Designing a nanobody against a Streptococcus suis DUF6176 protein

How can a binder grip a surface that mixes acidic side chains with nonpolar ones? Burying a carboxylate costs it its water, so the binder must supply polar partners while also fitting against the oily patches. Here a nanobody faces that problem on a DUF6176 family protein from Streptococcus suis. All structures and outcomes below are computed, and none comes from measurement.

Target sequence, possibly one domain of the protein: MKLNVELSRFRVKEGKTVQVDEWMAFLNEHMEDTLLTLEGEKMYVETIFREVLDGREYLYWYSIQAEGGNEVEDSESYIDKKHLEYWEECIDPSYGMVDLEPQVIMIPKPIYETMEELDRQYDETFKK

Starting nanobody: QVQLQESGGGLVQAGGSLRLSCAASGRTSSIKTTGWFRQAPGKEREFVAAIRLDNGKTKYVDSVKGRFTISRDNSKNTVYLEMNSLKPEDTAVYYCGAGLSSYNRHPSGPLASYWGQGTQVTVSS

Predicted starting complex, target first:
Amino acid sequence: MKLNVELSRFRVKEGKTVQVDEWMAFLNEHMEDTLLTLEGEKMYVETIFREVLDGREYLYWYSIQAEGGNEVEDSESYIDKKHLEYWEECIDPSYGMVDLEPQVIMIPKPIYETMEELDRQYDETFKK
Amino acid sequence: QVQLQESGGGLVQAGGSLRLSCAASGRTSSIKTTGWFRQAPGKEREFVAAIRLDNGKTKYVDSVKGRFTISRDNSKNTVYLEMNSLKPEDTAVYYCGAGLSSYNRHPSGPLASYWGQGTQVTVSS
């Protein structure tokens, strides 16, 4: 299994704080459907953090994901379509992204073995 | 850590073709996606095309579909943009951008972490 543990920083467009509030509320309010989208993507953990630093607003995406899953742009899910709409509206493309480098990755063995089992079973679950 | 060098820009008449190259050096094994972006005078930088280096999957902005082709040669750490049927509105500085993130829940093509210096493409009528 190839496991990717990533943290990336993005900048919110000026004046879009309310829209980011709506985006986060949307994901929280539709959690069951949101979680279903993660299975097809081999996304085992996804957490979004938010910070205001020196008058600028940032979003951080932390993820633990295996390779070979579906991509959000190919999804027919209404959750994923709204997510991409909010992304286009809220995220400043001129800032780009800042990829933070993992220094230590700590995953207890029982948790890691569960991720390995999910990865082994993916083709049988999603490719029938 | 990652350095990108563009080449192949220049002046061409409308209807002509150019091939841009983006050579990567440094920690090239960390690059997941390489793409092309362009910036016309007085405009914001815009996404043109991207390719995932692990599987070759491509993405294009609608205005270049059918005219531009992005490709890779992983053995040379180089990505190419073949531009055909060029129009004056394609005139811009073209930048190579590289992304290190494999996270698949953001639009993978429009974002980059590392940038080249840019190469000028001018299409005359």
């Amino acid at each position: 299994m190839k496991l990717n543990v990533e943290l990336s920083r993005f900048r919110v467009k000026e004046g879009k704080t309310v829209q980011v509030d709506e985006w986060m509320a949307f994901l929280n309010e539709h959690m069951e459907d949101t979680l279903l989208t993660l299975e097809g993507e081999k996304m085992y953990v996804e957490t979004i953090f938010r910070e205001v630093l020196d008058g600028r607003e940032y979003l951080y995406w932390y993820s633990i994901q295996a390779e070979g899953g579906n991509e959000v742009e190919d999804s027919e899910s209404y959750i994923d379509k709204k997510h991409l709409e909010y992304w286009e509206e809220c995220i400043d493309p001129s800032y780009g992204m800042v990829d933070l480098e993992p220094q230590v990755i700590m995953i207890p063995k029982p948790i890691y073995e569960t991720m390995e089992e999910l990865d082994r079973q993916y083709d049988e679950t999603f490719k029938k | 850590q990652v350095q990108l060098q563009e080449s192949g820009g220049g002046l061409v008449q409308a209807g002509g073709s150019l091939r841009l190259s983006c050579a990567a050096s440094g920690r090239t094994s960390s690059i997941k996606t390489t793409g092309w972006f362009r910036q016309a005078p007085g405009k914001e930088r815009e996404f043109v095309a991207a390719i995932r280096l692990d599987n070759g999957k491509t993405k294009y902005v609608d205005s270049v579909k059918g005219r531009f082709t992005i490709s890779r040669d992983n053995s040379k750490n180089t990505v190419y943009l073949e531009m055909n049927s060029l129009k004056p509105e394609d005139t811009a500085v073209y930048y190579c951008g590289a992304g290190l993130s494999s996270y698949n829940r953001h639009p993978s093509g429009p974002l980059a972490s590392y940038w080249g210096q840019g190469t000028q493409v001018t299409v005359s009528s």

Numbering runs sequentially along each chain, not by an antibody scheme. Every edit is to the nanobody, and each variant is compared with the working design, the best so far.

Arg52 in CDR2 forms a salt bridge with the target's Glu71. Would you expect Arg52→Asp to help the binder engage?

Prediction: No, it should hinder engagement. No reliable pose emerges, probably because an attractive pair of charges becomes a repulsive one. Arg52 stays.

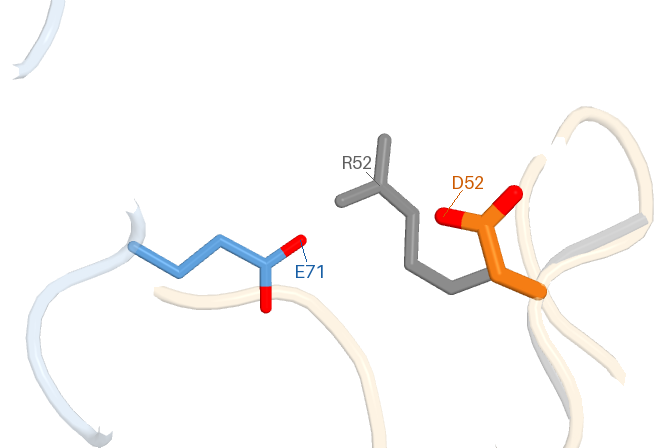
Arg52→Asp, overlaid on the earlier design's pose near target Glu71, with the old side chain gray, the new one orange and target residues blue. The close-ups each come from a single predicted structure, whose polar contacts are dashed; the text counts only contacts that most of the models share.

Tyr103 in CDR3 rests against the target's Met43, Glu46, Trp61 and Ser63, hydrogen bonding to Glu46, Trp61 and, through its backbone, Glu6. What is the expected outcome of Tyr103→Arg?

Prediction: Binding is likely impaired, and the complex cannot be modelled with confidence. Despite the nearby acids, a long, charged side chain may fit this partly nonpolar spot poorly. The edit is dropped.

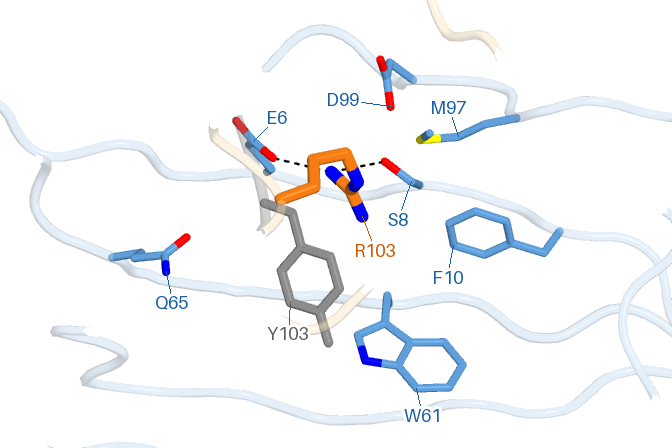
Tyr103→Arg, with target residues including Glu6, Phe10 and Trp61.

Starting from the same tyrosine and its contacts, does Tyr103→Asn help, hurt or leave binding unchanged?

Prediction: It helps. Asparagine hydrogen bonds to the target's Glu46 and Ser63, while the binder's Asn104 gains a backbone hydrogen bond to target Gln65 and its His106 reaches target Trp61. A small, neutral side chain may let the loop settle better. This becomes the working design.

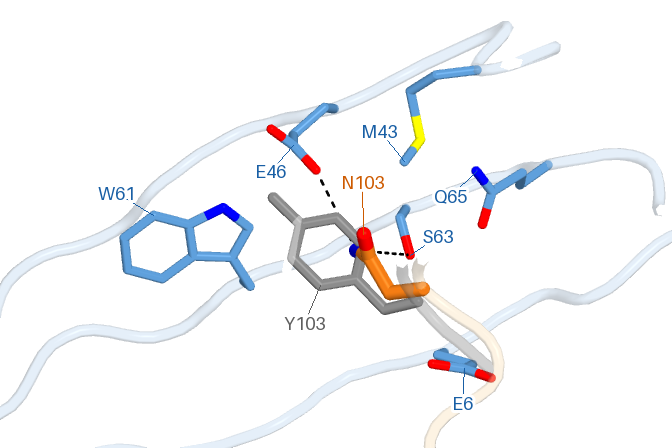
Tyr103→Asn, with target residues including Glu46, Trp61 and Ser63.

Further along CDR3, Ser108 hydrogen bonds to the target's Glu73 through both side chain and backbone, while Pro110 only grazes target Pro93. Would you expect Ser108→Phe with Pro110→Phe to help?

Prediction: Yes, the pair should help. Phe108 keeps the backbone bond, and Phe110 lies against the target's Trp87, Ile91 and Pro93. Covering that nonpolar patch plausibly outweighs some lost polar contacts, including the salt bridge from binder Lys59 to target Glu73, though neither edit can be credited alone. Both are carried forward.

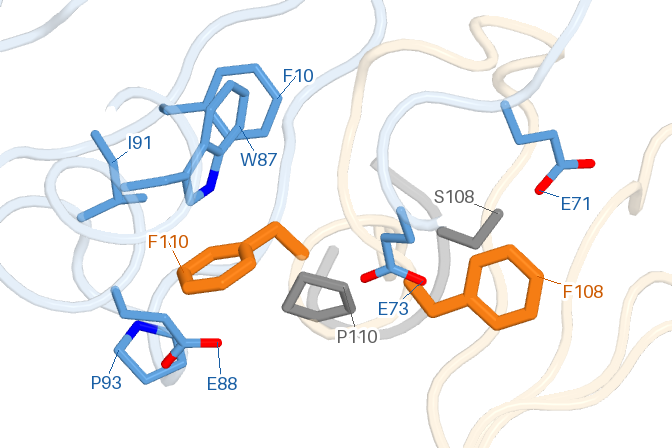
Ser108→Phe and Pro110→Phe, with the old binder overlaid on the new pose, near target Glu73, Trp87, Ile91 and Pro93.

Ala112 in CDR3 makes a backbone-to-backbone hydrogen bond with the target's Met97. How should Ala112→Ser compare with the working design?

Prediction: Binding is likely comparable. The backbone bond persists and the hydroxyl finds no target partner, which may explain the tie, although the Lys59 salt bridge returns. Alanine is retained.

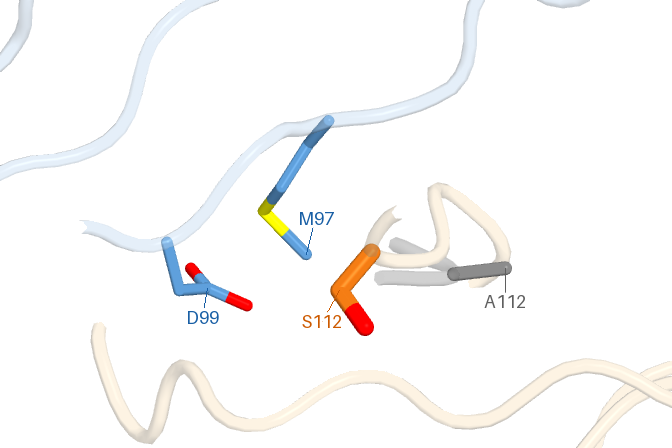
Ala112→Ser, with the old binder overlaid on the new pose, near target Met97 and Asp99.

Asn104 hydrogen bonds to the target's Gln65 and the backbone of Glu41, Gly69, Asn70 and Val72, and touches Glu71. Pro107, also in CDR3, sits against target Glu73, Leu84 and Trp87. How would you rate Asn104→Tyr with Pro107→Thr?

Prediction: The pair hurts badly. Tyr104 merely leans on Glu71, and Thr107 hydrogen bonds to Glu73 but leaves Leu84 and Trp87. Lost hydrogen bonds and lost packing could both contribute. Neither edit is kept.

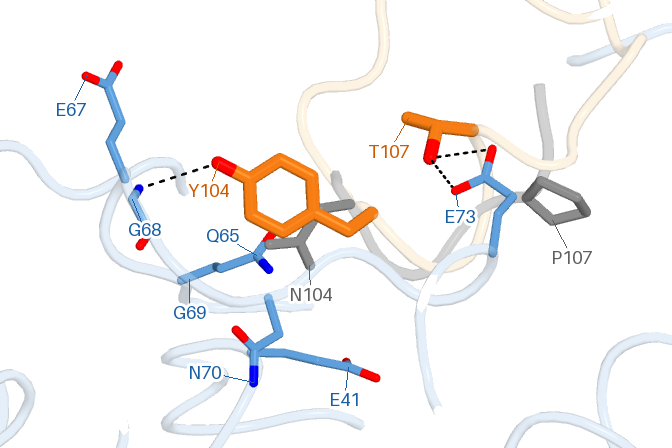
Asn104→Tyr and Pro107→Thr, with target residues including Gln65, Asn70 and Glu73.

Ser113 in CDR3 hydrogen bonds to the target's Asp99 and the backbone of Met97. Would you expect Ser113→Leu to help?

Prediction: No, it should hinder engagement severely. With no trustworthy pose the cause is uncertain, but leucine's branched shape may be hard to accommodate here. Serine stays.

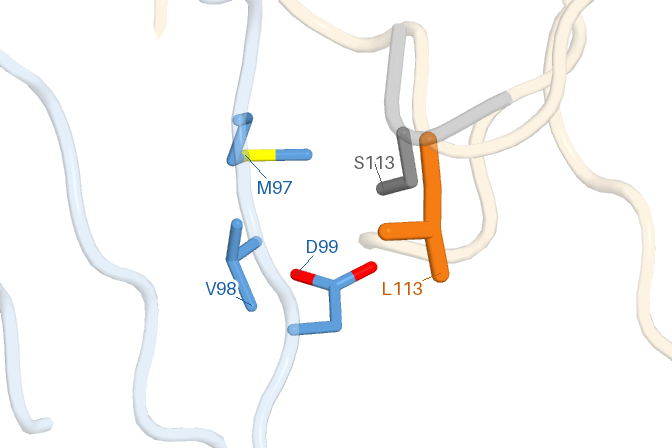
Ser113→Leu beside target Met97, Val98 and Asp99.

His106, midway along CDR3, touches the target's Phe10, Trp61 and Trp87. What outcome is expected for His106→Ile?

Prediction: Binding is likely improved. Isoleucine gives up Trp61 but still meets Phe10 and Trp87, and binder Asn104 now nestles against target Asn70. A hydrocarbon side chain probably suits these aromatic rings better than a polar imidazole does. Ile106 joins the working design.

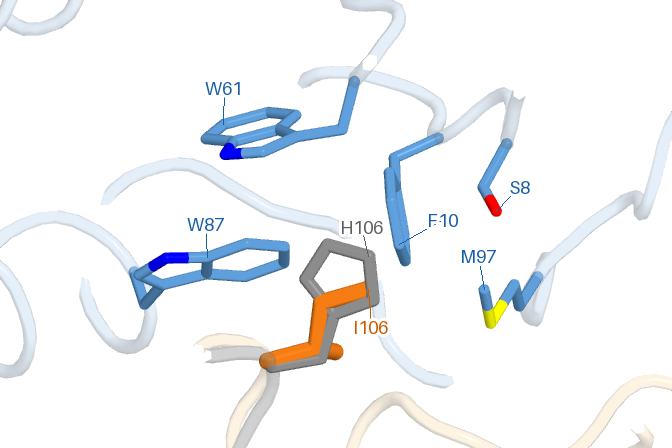
His106→Ile, with target residues including Phe10, Trp61 and Trp87.

Pro107 still rests on the target's Glu73, Leu84 and Trp87. Is Pro107→Lys helpful, harmful or neutral?

Prediction: It is very harmful. Lysine forms a salt bridge with Glu73 and touches Leu84, Trp87 and Glu88, so the contacts alone do not explain the decline. Proline's ring may be needed to hold the loop in shape, and it stays.

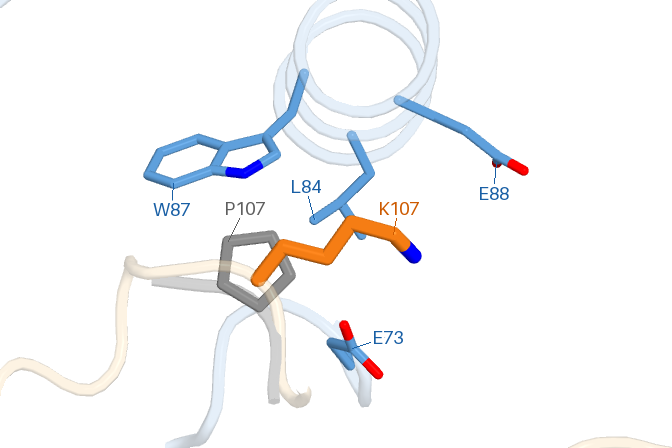
Pro107→Lys among target Glu73, Leu84, Trp87 and Glu88.

Phe110 lies against the target's Trp87, Glu88, Ile91 and Pro93. Would you expect Phe110→Tyr to help?

Prediction: No, engagement seems unaffected. Tyrosine still covers Trp87, Ile91 and Pro93, though the Glu88 contact goes, as does a hydrogen bond from binder Arg105 to target Thr37. The ring appears to do the work, with the hydroxyl adding little. Phenylalanine remains.

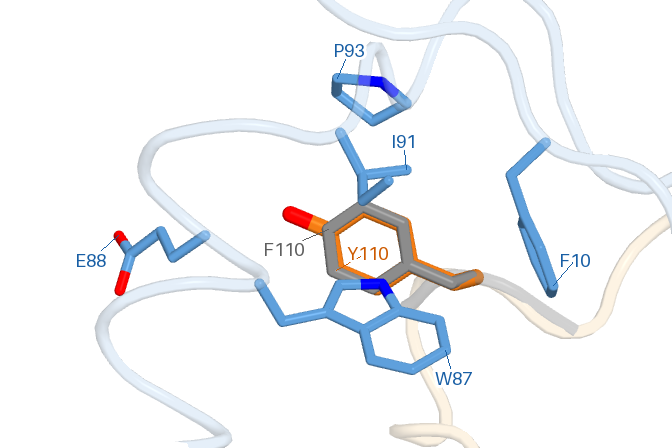
Phe110→Tyr, with target residues including Trp87, Ile91 and Pro93.

Ala112 still bonds through its backbone to the target's Met97. How should Ala112→Gly fare?

Prediction: Binding is likely much impaired. Glycine only brushes the target's Gly96 and Met97, and the backbone bond disappears. The binder's Arg52 and Lys57 also stop packing against target Glu71. Glycine's flexibility may loosen this stretch of CDR3, and the edit is discarded.

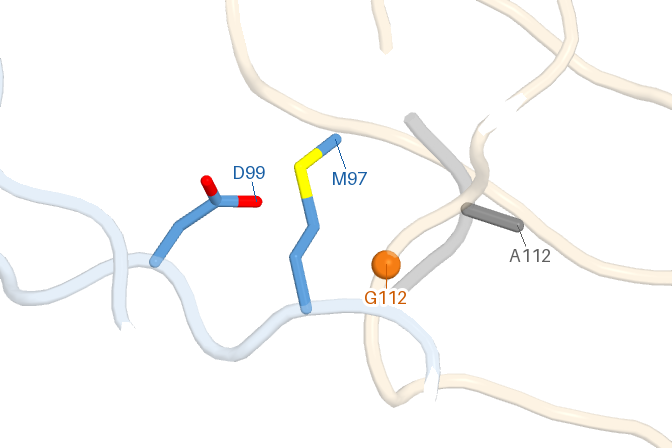
Ala112→Gly near target Met97 and Asp99.

Asn104 now hydrogen bonds to the target's Gln65 and the backbone of Glu41, Asn70 and Val72, while Ser113 bonds to target Met97 and Asp99. Does Asn104→Arg with Ser113→Ala help, hurt or make no difference?

Prediction: It hurts. Arg104 gains a salt bridge to Glu71 and a bond to the Gly69 backbone, but loses the hydrogen bonds to Glu41 and Asn70. Ala113 scarcely reaches its former partners. Either edit could be responsible, and both are dropped.

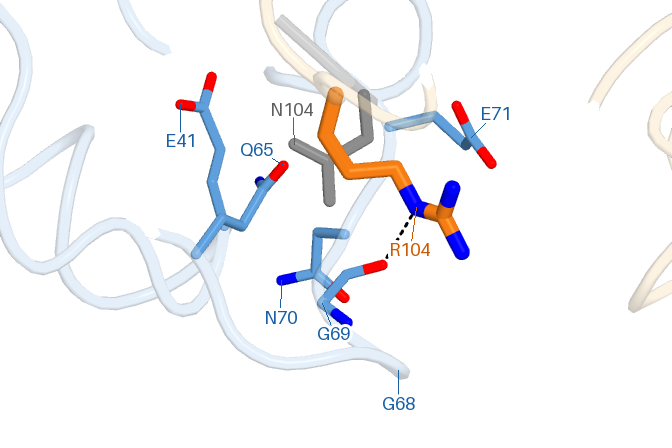
Asn104→Arg, with target residues including Glu41, Gly69, Asn70 and Glu71.

With Ser113 still bonded to the target's Met97 and Asp99, would you expect Ser113→Met to help?

Prediction: No, engagement seems unaffected. Methionine trades the hydrogen bonds for packing against target Val98 and Asp99. Those bonds thus look replaceable, and an unbranched, flexible chain may fit where leucine could not. Serine is kept.

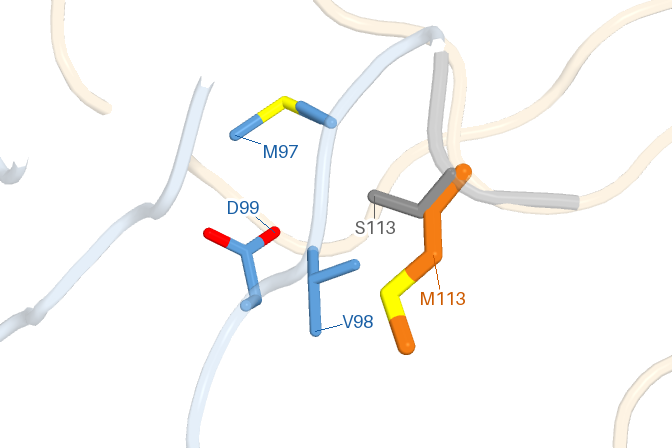
Ser113→Met beside target Met97, Val98 and Asp99.

Asn104 retains its bonds to the target's Glu41, Gln65, Asn70 and Val72. What is expected of Asn104→Tyr by itself?

Prediction: Binding is likely impaired. Tyrosine keeps the Val72 bond, spreads over the target's Glu67 to Gly69 and bonds to the Gly68 backbone, but abandons Glu41 and Asn70. Binder Phe108 also loses its bond to target Glu73. The compact amide seems the better fit, so it stays. The milder decline suggests Pro107→Thr added to the earlier pair's damage, though the working design has since changed.

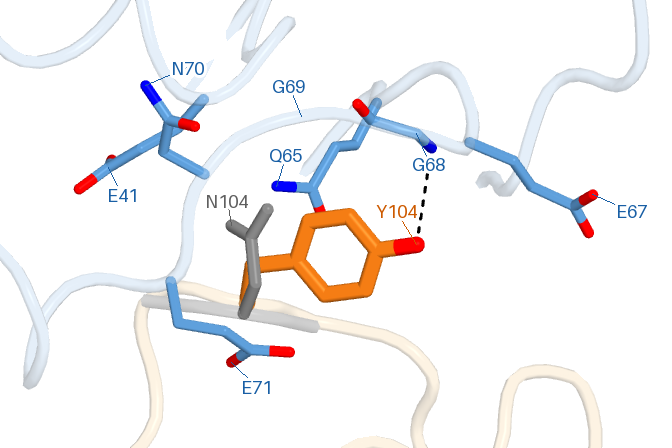
Asn104→Tyr, with target residues including Gln65, Glu67, Gly68 and Glu71.

Pro107 remains against the target's Glu73, Leu84 and Trp87. How would you rate Pro107→Asp?

Prediction: It hurts greatly. Aspartate still touches Leu84 and Trp87 but brings a negative charge close to Glu73. Repulsion may contribute, yet lysine fares very poorly too, which points to losing proline as the shared problem. The working design is unchanged.

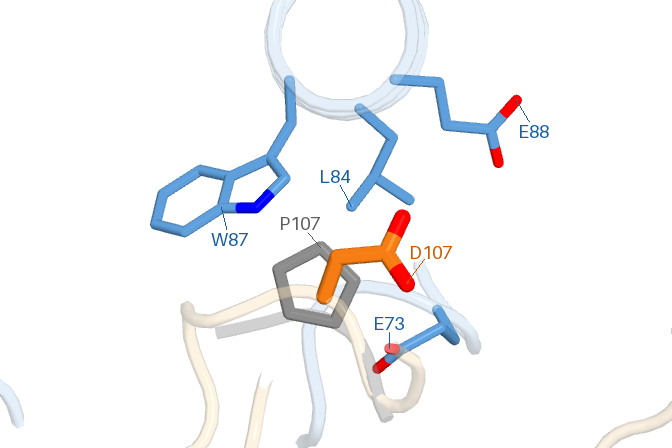
Pro107→Asp among target Glu73, Leu84, Trp87 and Glu88.

Ala112 continues to pair with the backbone of the target's Met97. Would you expect Ala112→Thr to help?

Prediction: Yes, it should help. The backbone bond holds and no new contact appears, so the contacts do not explain the gain. Threonine's β-branch may favor an extended backbone, which would fit serine's tie and glycine's decline. The edit is adopted.

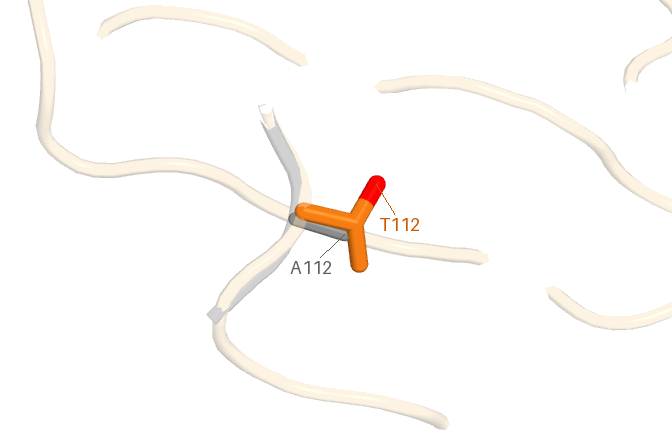
Ala112→Thr, with no target residue close enough to be drawn.

The best design overall carries Tyr103→Asn, His106→Ile, Ser108→Phe, Pro110→Phe and Ala112→Thr. It is predicted to bind far better than the starting nanobody, and its interface is modelled with confidence.

Final sequence: QVQLQESGGGLVQAGGSLRLSCAASGRTSSIKTTGWFRQAPGKEREFVAAIRLDNGKTKYVDSVKGRFTISRDNSKNTVYLEMNSLKPEDTAVYYCGAGLSSNNRIPFGFLTSYWGQGTQVTVSS

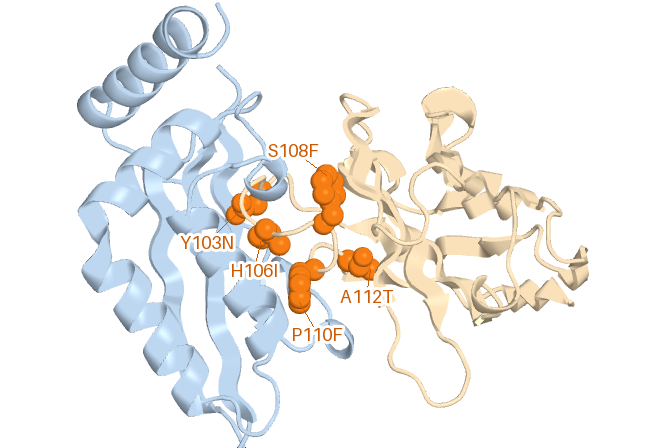
The whole final complex, with the target pale blue, the binder pale orange and the side chains that differ from the start as orange spheres.

What does this target want from a binder? The predictions favor a CDR3 that serves both its acidic and nonpolar surfaces. The binder's Arg105, never varied, forms salt bridges with target Glu41, Glu46 and Asp80, while Arg52 and Lys57 in CDR2 pair with target Glu71 and Asp74. Asn104 supplies a compact amide for target Gln65 and the nearby backbone. Around target Trp87, the favored arrangement is isoleucine at binder position 106, proline at 107 and an aromatic ring at 110, introduced together with Phe108.

Small, neutral asparagine is favored at 103, although it makes no notable target contact in the final model. Threonine does best at 112, beside the backbone of target Met97, and 113 accepts serine or methionine. The predictions argue against aspartate at 52, arginine at 103, bulky residues at 104, replacing Pro107, glycine at 112 and leucine at 113. Even on this acidic surface, none of the variants that adds a positive charge is predicted to bind better.